# Nanobody design against a bacterial YbaK-type protein

Target, a bacterial YbaK/aminoacyl-tRNA synthetase-associated domain-containing protein: MAKLGFDPSIMLKTLVVELAPSGKLAVAVVPVSYQLDFKAFASAVGAKKVTMAAPETAERATGYIVGGISPSGQKKRLPICIDESVLEQPRVLVSGERRGLSVELSPSDLVTVTGAVTAKIAC

Starting nanobody, numbered sequentially along the chain: QVQLQESGGGLVQPGGSLRLSCAASGSIFSIYSMGWYRQAPGKQRELVAAITTGGRPNYADSVKGRFTISRDNAKNTVYLQMNSLKPEDTAVYYCTALLILSLRMYWGQGTQVTVSS

Here is the predicted structure of the unmutated complex.
């Protein structure tokens, strides 16, 4: 079961969100079977309100804002928060390039490599 | 899609030093979290060092104080400076890149490091 790569509890998704009132972007990482709890995320990052980023805004974030320079030329750090339930799994799956297969990764390695904070942000 | 090529491995005496390089091509390097994994024969791969998109390094306890990871975004290269090498550091070292927004991980082909008398 778990070795088939179809277990939704260890498969993750990313969500790009917009923080109010700042207008800054952030990234949530949650299991594909869960939903983002917007109020919990807002509390975790110290924002008043959190909404999904518009699709065009999220698309731009993939190329510019994570760890780099915004379209206006200013360097910005994009906060990443990983849901605590991810850390309860021994392994999580991310996509690999080779043979189209998913890559197993320890949750602690994911946190370390991304520099993410963890909090209860999924429901 | 990023492509990764490691270099700088080799045979070295205990206590010696090596510097590994990993050249990245085919994508915007600055958006990747970079890392080095190693795998000794019969052992599982282990994370040795990682460096975030913002440049914050992290190390496995077994290499703290001896290894230094750095990145040069202008040259699309990540480095691993390995000092005070020990026989237990013998492994194939793999460069990795993680794009968090798509949750995609890329691996190089690996470079052999052998620490032996």
């Amino acid at each position: 079961m778990a070795k088939l790569g179809f277990d939704p509890s260890i498969m993750l998704k990313t969500l790009v969100v917009e923080l109010a009132p700042s207008g800054k972007l952030a990234v949530a990482v949650v299991p594909v079977s869960y939903q983002l709890d917007f109020k919990a995320f807002a509390s975790a990052v110290g924002a008043k309100k959190v909404t999904m980023a518009a699709p065009e805004t999220a698309e731009r974030a993939t190329g510019y804002i994570v760890g780099g320079i915004s379209p206006s030329g200013q360097k910005k750090r994009l906060p990443i928060c990983i849901d605590e339930s991810v850390l309860e799994q021994p392994r999580v799956l991310v996509s690999g390039e080779r043979r189209g297969l998913s890559v197993e990764l320890s949750p602690s390695d994911l946190v370390t490599v991304t520099g993410a904070v963890t909090a209860k942000i999924a429901c | 899609q990023v492509q990764l090529q490691e270099s700088g491995g080799g045979l070295v005496q205990p206590g010696g030093s090596l510097r590994l390089s990993c050249a990245a091509s085919g994508s915007i390097f600055s958006i990747y979290s970079m890392g080095w994994y190693r795998q000794a024969p019969g052992k599982q791969r282990e994370l040795v060092a990682a460096i975030t998109t913002g440049g914050r390094p992290n190390y496995a306890d077994s290499v703290k104080g001896r290894f230094t990871i750095s990145r040069d975004n202008a040259k699309n290269t990540v480095y691993l400076q390995m000092n005070s090498l020990k026989p237990e550091d013998t492994a194939v070292y793999y460069c990795t890149a993680l794009l968090i927004l798509s949750l995609r991980m890329y691996w190089g082909q690996g470079t052999q490091v052998t620490v032996s008398s």

All structures, and all judgments of whether binding rose, fell or held steady, came from computation rather than measurement.

## The CDR loops and the target's Val113

The first design changed the nanobody's Gly54 to Val in CDR2 and Ser102 to Pro in CDR3. Gly54 had no lasting contact, and Ser102 only brushed the target's Thr14. In the prediction, the variant looked like a far better binder than the start, and it became the current lead. Neither position gained a contact, but the backbone hydrogen bond to target Thr14 passed from binder Leu101 to Ile100. Both swaps restrict backbone motion and may have steadied the loops, though neither was tested alone.

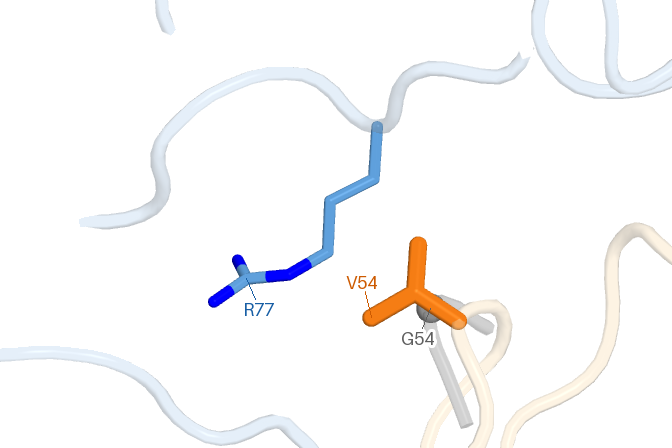
Gly54 to Val near target Arg77, with old side chains gray, new ones orange and target residues blue. Dashes in these pictures mark polar contacts in a single prediction; some don't hold up in repeat predictions, and the text doesn't count them.

Next came Ile31 to Gln in CDR1 and Leu98 to Glu in CDR3. Ile31 had grazed target Val66, while Leu98 had rested against target Val113. Swapped into the current lead, the pair was predicted to impair binding severely. No reliable pose emerged. Burying a charge beside a valine would be costly, but Gln31 may also have contributed.

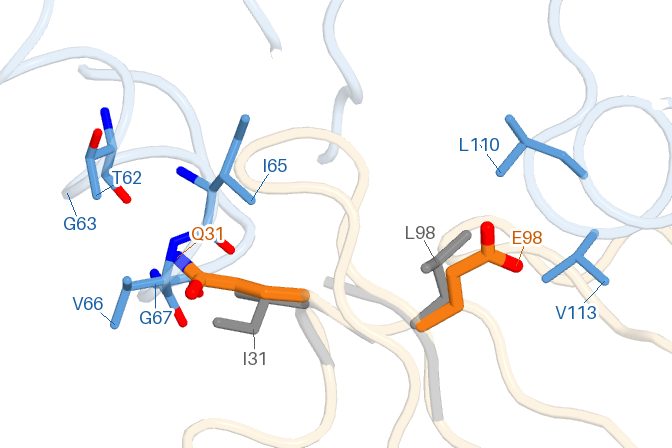
Ile31 to Gln and Leu98 to Glu, overlaid on the earlier pose, with target Val66, Leu110 and Val113.

Another design combined Ser33 to Tyr with Thr52 to His. Ser33 had lain against target Val113 and hydrogen-bonded to its backbone, and Thr52 had just reached the same residue. Following these swaps, the modelled complex was less stable. Tyr33 bonded to the backbone of target Thr114 and His52 to that of Ile65, but binder Leu98 and Ile100 lost contact with Val113 and Thr114, respectively. The rings may have crowded out useful CDR3 packing.

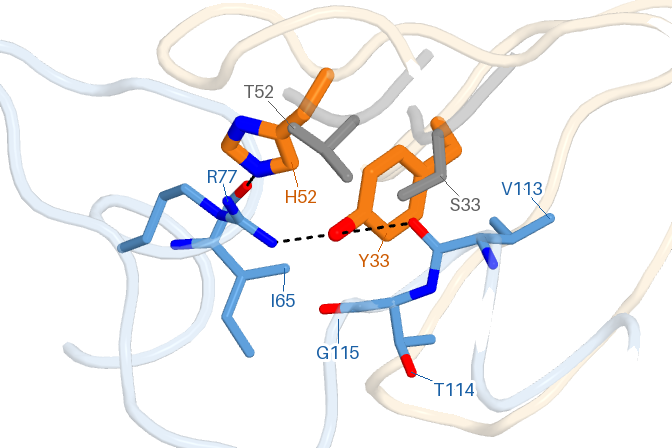
Ser33 to Tyr and Thr52 to His, with target Ile65, Arg77, Val113 and Thr114.

Ser33 to Arg, Leu98 to Val and Ile100 to His were then tried together. The first two positions had contacted target Val113, while Ile100 had leaned on target Ile80 and Thr114. This variant looked like a much worse predicted binder than the current lead and could not be placed with confidence. Large polar groups probably suited this mostly nonpolar patch poorly, although no single swap could be blamed.

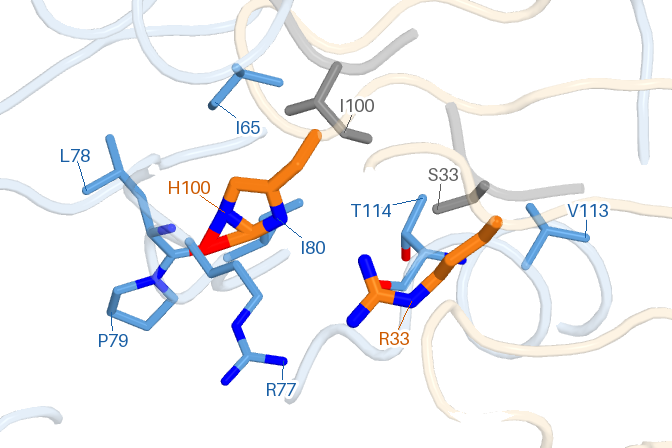
Ile100 to His and Ser33 to Arg, with target Ile80, Val113 and Thr114.

## CDR3 and the strand around Ser95

The binder's Met105 had paired its backbone with target Ser95 and laid its side chain against target Val103 and Leu105. Swapped into the current lead, Met105 to Ile left predicted binding about the same and was not kept. Ile105 preserved those contacts and added target Val94. The site apparently accepted another hydrophobic shape without rewarding it.

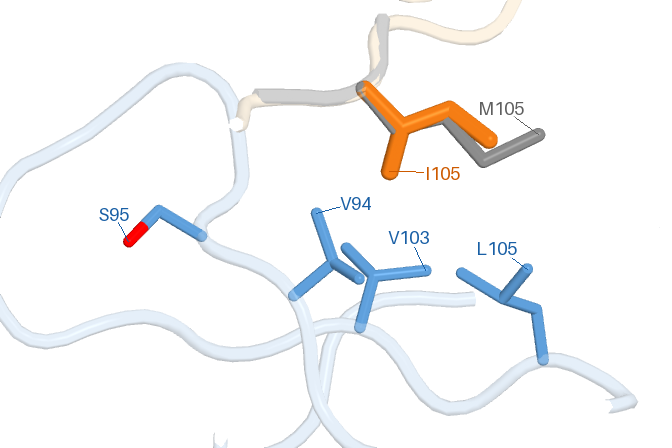
Met105 to Ile, with target Val94, Ser95, Val103 and Leu105.

The next design carried Ile28 to Gln, Ile31 to Phe and Leu103 to Gly. Ile28 had no persistent partner and Ile31 had skimmed target Val66, whereas Leu103 had nestled among target Leu12, Thr14 and Val94. Following the swaps, the complex was predicted to be far less stable, and its arrangement was uncertain. Glycine plausibly removed a hydrophobic anchor and loosened CDR3, but the CDR1 swaps could also have mattered.

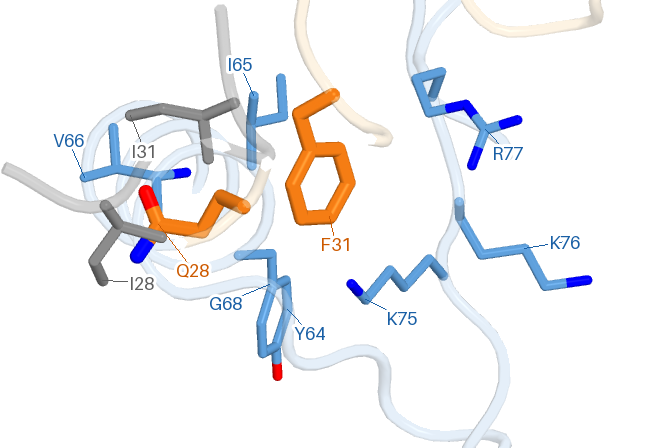
Ile31 to Phe and Ile28 to Gln, with target Tyr64, Ile65, Val66 and Arg77.

## CDR1, CDR2 and the target's Val66 loop

Thr52 to Val was tested alone, at the CDR2 position that had lightly touched target Val113. The variant looked like a better binder in the model and became the current lead. Val52 settled against target Val66, while binder Ile31 gained target Gly63 and binder Leu101 gained target Thr14 and Ala58. Valine has threonine's shape with a methyl in place of the hydroxyl, which likely suited its nonpolar neighbor and helped seat the other loops.

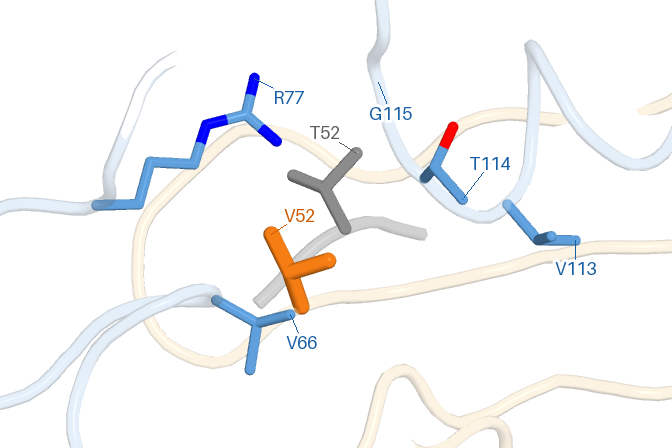
Thr52 to Val, with target Val66, Arg77 and Val113.

Ile31 to Leu and Ser33 to Ala followed. Ile31 now lay against target Thr62 and Gly63, and Ser33 still bonded to the backbone of target Val113. Introduced into the current lead, the pair impaired computed binding. Leu31 had no steady partner, and Ala33 touched Val113 without the hydrogen bond. Binder Tyr32 picked up contacts, but Val54 left target Gly67 and Leu101 left target Thr14, suggesting a poorer overall fit.

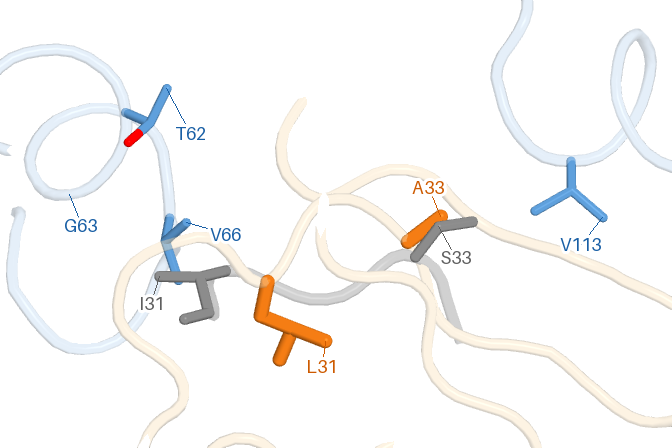
Ile31 to Leu and Ser33 to Ala, with target Thr62, Gly63 and Val113.

Ser33 to Ala was then made by itself, removing the hydroxyl that had bonded to target Val113. Following this swap, the predicted complex was less stable. Ala33 only grazed Val113, Tyr32 again gained contacts, and the binder lost its hold on target Gly63, Thr14 and Ala58 through Ile31 and Leu101. In this setting, the serine seemed to help position the loops.

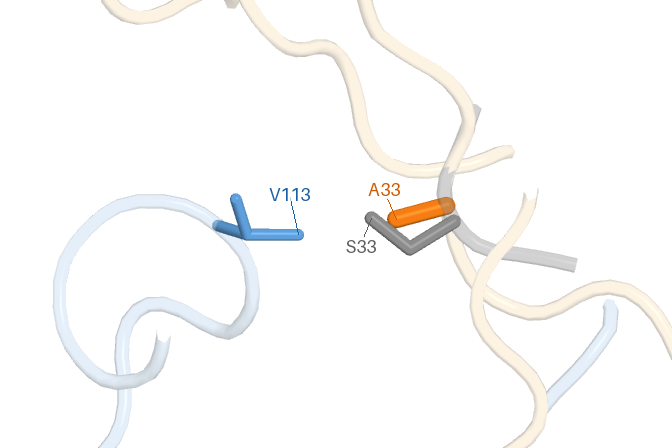
Ser33 to Ala beside target Val113.

A further design joined Ile31 to Leu and Ser33 to Ala with Met105 to Leu. The old residues had contacted target Thr62 and Gly63, Val113, and Ser95 and Val103, respectively. The variant looked like a worse predicted binder than the current lead. Leu105 kept the backbone pairing and added target Val94, but the pose shifted, and binder Val54 and Leu101 lost contacts. The resemblance to the preceding designs pointed toward the CDR1 swaps.

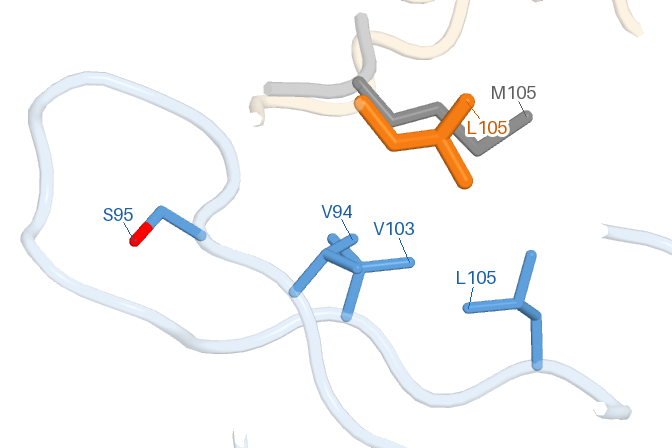
Met105 to Leu, with target Val94, Ser95, Val103 and Leu105.

Val54 to Phe was paired with Leu103 to Asn. In the current lead, Val54 bonded backbone to backbone with target Val66 and touched Gly67 and Lys75, while Leu103 sat among target Leu12, Thr14 and Val94. Together, the swaps sharply impaired predicted binding and left no dependable pose. The ring may have been too bulky, or the amide too polar for the leucine's site.

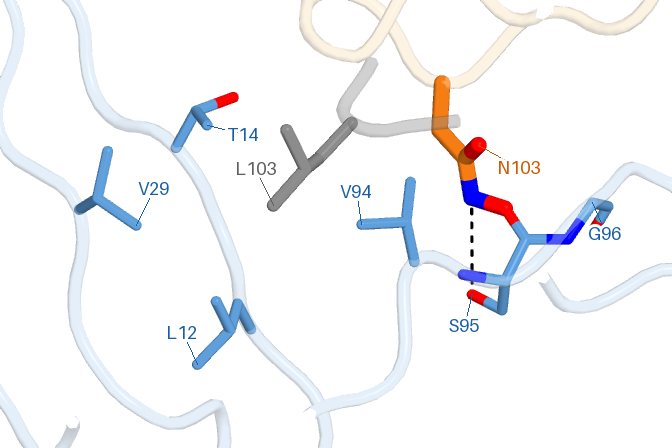
Leu103 to Asn, with target Leu12, Thr14 and Val94.

Ile31 to Leu returned alongside Met105 to Ile, altering the side chains that had met target Thr62 and Gly63, and target Val103. Following these swaps, the computed complex was less stable. Ile105 contacted target Val94, Val103 and Leu105, but Leu31 only skimmed the target. Since Ile105 had been neutral in an earlier lead, the looser fit at position 31 was the likelier cause.

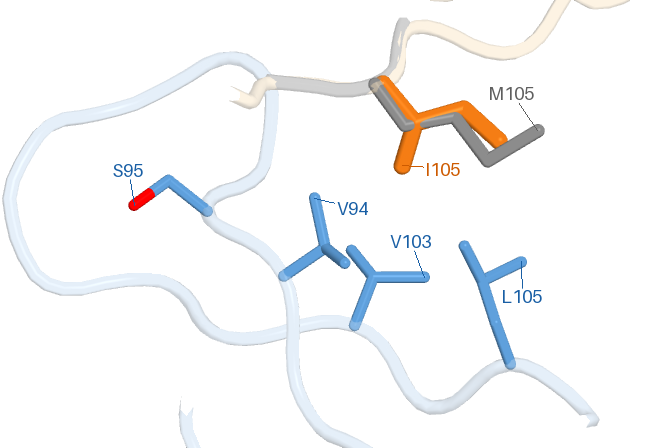
Met105 to Ile, with target Val94, Ser95, Val103 and Leu105.

Next were Ser30 to Asp and Val52 to Pro. Ser30 had brushed target Val66 and Gly67, and Val52 had pressed against Val66. The modelled variant looked like a worse binder than the current lead. Asp30 reached Val66, but Pro52 lost it and merely grazed target Val113, while binder Val54 left target Gly67. Proline may have distorted CDR2, though the added charge was not tested separately.

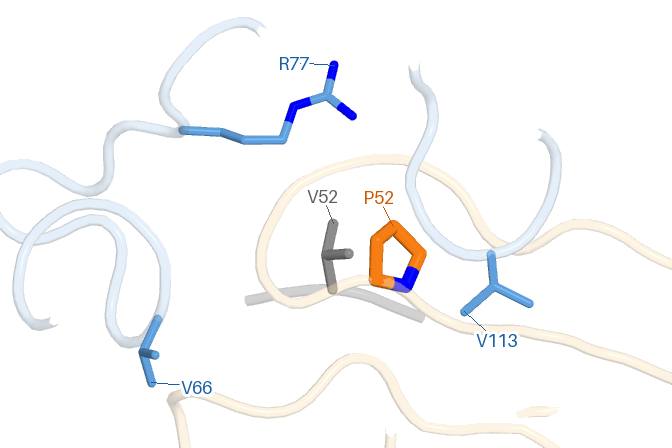
Val52 to Pro, with target Val66, Arg77 and Val113.

## Between the target's Thr14, Val66 and Val113

Ser33 to Ile was combined with Ile100 to Leu. Ser33 had bonded to target Val113, and Ile100 had bonded through its backbone to target Thr14 while touching Ile65, Val66, Ile80 and Thr114. Swapped into the current lead, the pair did not appreciably alter predicted binding and was not retained. Leu100 kept all those partners except Ile80, and Ile33 met target Val66, Val113 and Thr114. This new packing may have offset the lost hydrogen bond.

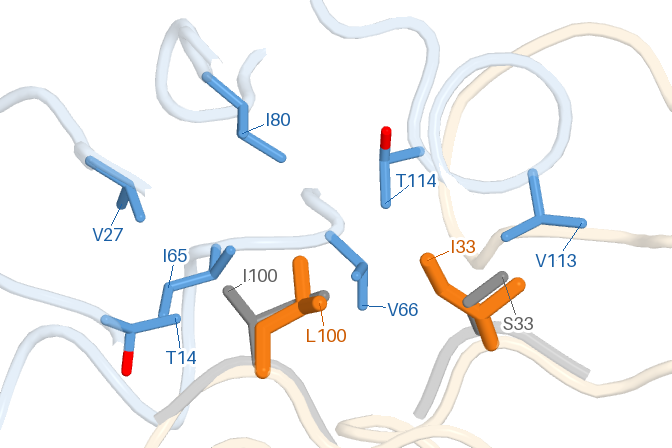
Ile100 to Leu and Ser33 to Ile, with target Thr14, Ile65, Val66, Val113 and Thr114.

Another design brought together Ile28 to Thr, Ser33 to Ala and Met105 to Leu. Ile28 had no stable contact, Ser33 had its bond to target Val113, and Met105 had met target Ser95 and Val103. Following the swaps, the predicted complex was more stable, and this design became the current lead. Thr28 stayed clear of the target, Ala33 lightly touched target Val66 and Val113, and Leu105 kept only the backbone pairing. Binder Asn58 gained a hydrogen bond to the backbone of target Thr112. These contacts did not readily explain the gain, and since Ala33 alone had been unfavorable, its effect apparently depended on the accompanying swaps.

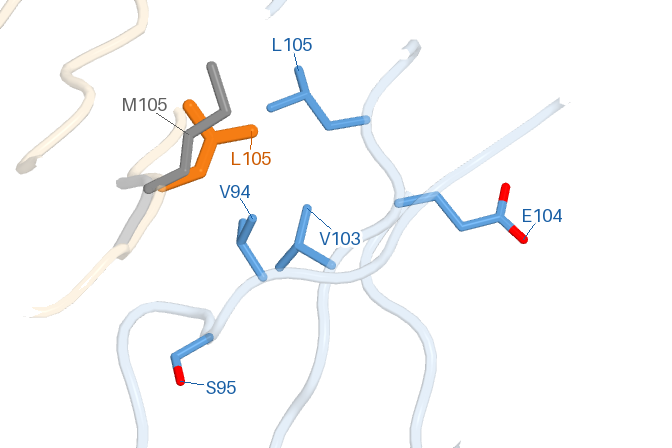
Met105 to Leu, with target Val94, Ser95, Val103 and Leu105.

Val52 to Ile and Leu98 to Glu then altered the residues resting on target Val66 and Val113, respectively. The variant looked like a far worse predicted binder than the current lead, with no trustworthy placement. Both designs containing Glu98 had fared this way, which suggested that a charge beside Val113 was poorly tolerated, although it was never tried alone.

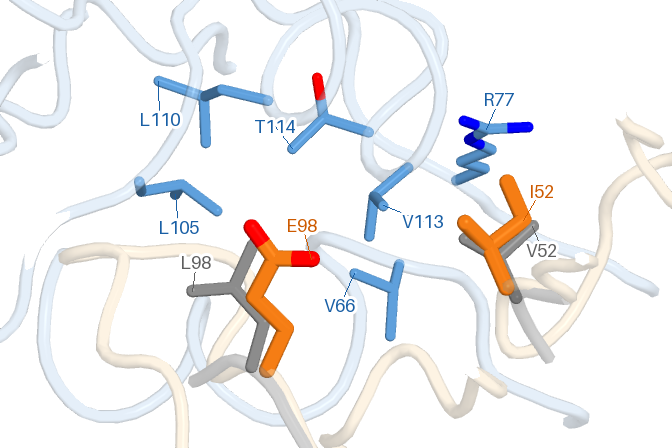
Val52 to Ile and Leu98 to Glu, overlaid on the earlier pose, with target Val66, Leu110 and Val113.

Ile100 to Thr changed a residue that had touched target Ile65 and Val66 and bonded through its backbone to Thr14. Swapped into the current lead, it greatly impaired computed binding. Thr100 kept the bond but lost both nonpolar partners, and backbone bonds from binder Val54 to target Arg77 and from binder Leu103 to target Ser95 disappeared. The smaller, more polar side chain probably left the site underfilled, loosening both loops.

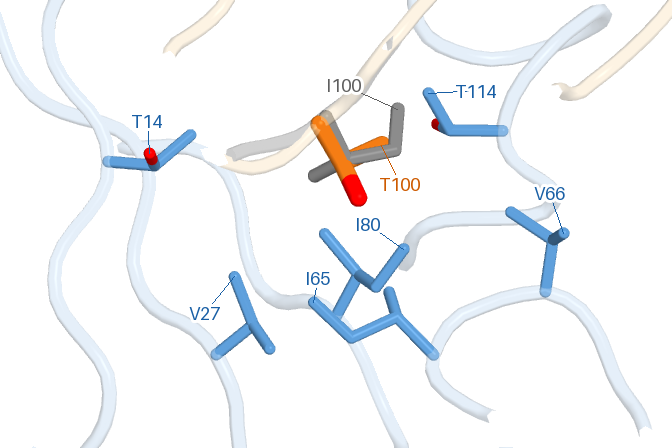
Ile100 to Thr, with target Thr14, Ile65 and Val66.

## The interface as a whole

The best design carried Ile28 to Thr, Ser33 to Ala, Thr52 to Val, Gly54 to Val, Ser102 to Pro and Met105 to Leu, and was predicted to bind far better than the start.

Final sequence: QVQLQESGGGLVQPGGSLRLSCAASGSTFSIYAMGWYRQAPGKQRELVAAIVTVGRPNYADSVKGRFTISRDNAKNTVYLQMNSLKPEDTAVYYCTALLILPLRLYWGQGTQVTVSS

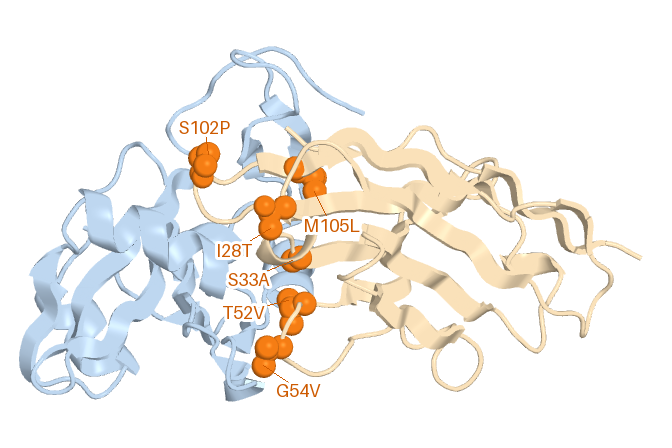
The final complex, with the target pale blue, the binder pale orange and side chains that differ from the start as orange spheres.

The predictions favored aliphatic binder side chains against this target's nonpolar patches. The clearest cases were Val52 against target Val66, and isoleucine, or perhaps leucine, at position 100 against target Ile65 and Val66. Combined swaps also supported keeping binder Ile31 by target Thr62, Leu98 by target Val113, and Leu103 by target Leu12 and Val94. Binder position 105 accepted methionine, isoleucine or leucine, each pairing its backbone with target Ser95, while the preference at position 33 depended on context.

Val54 and Pro102 were favored as a pair, and in the final model the CDR2 backbone bonded to target Val66 and Arg77. The binder's framework residues Tyr37 and Leu47 met target Asp109 in both the starting and final models, but were never varied. The predictions argued against charged or polar groups at binder positions 98, 100 and 103, and, less firmly, against bulky rings in CDR1 and CDR2 or proline at position 52.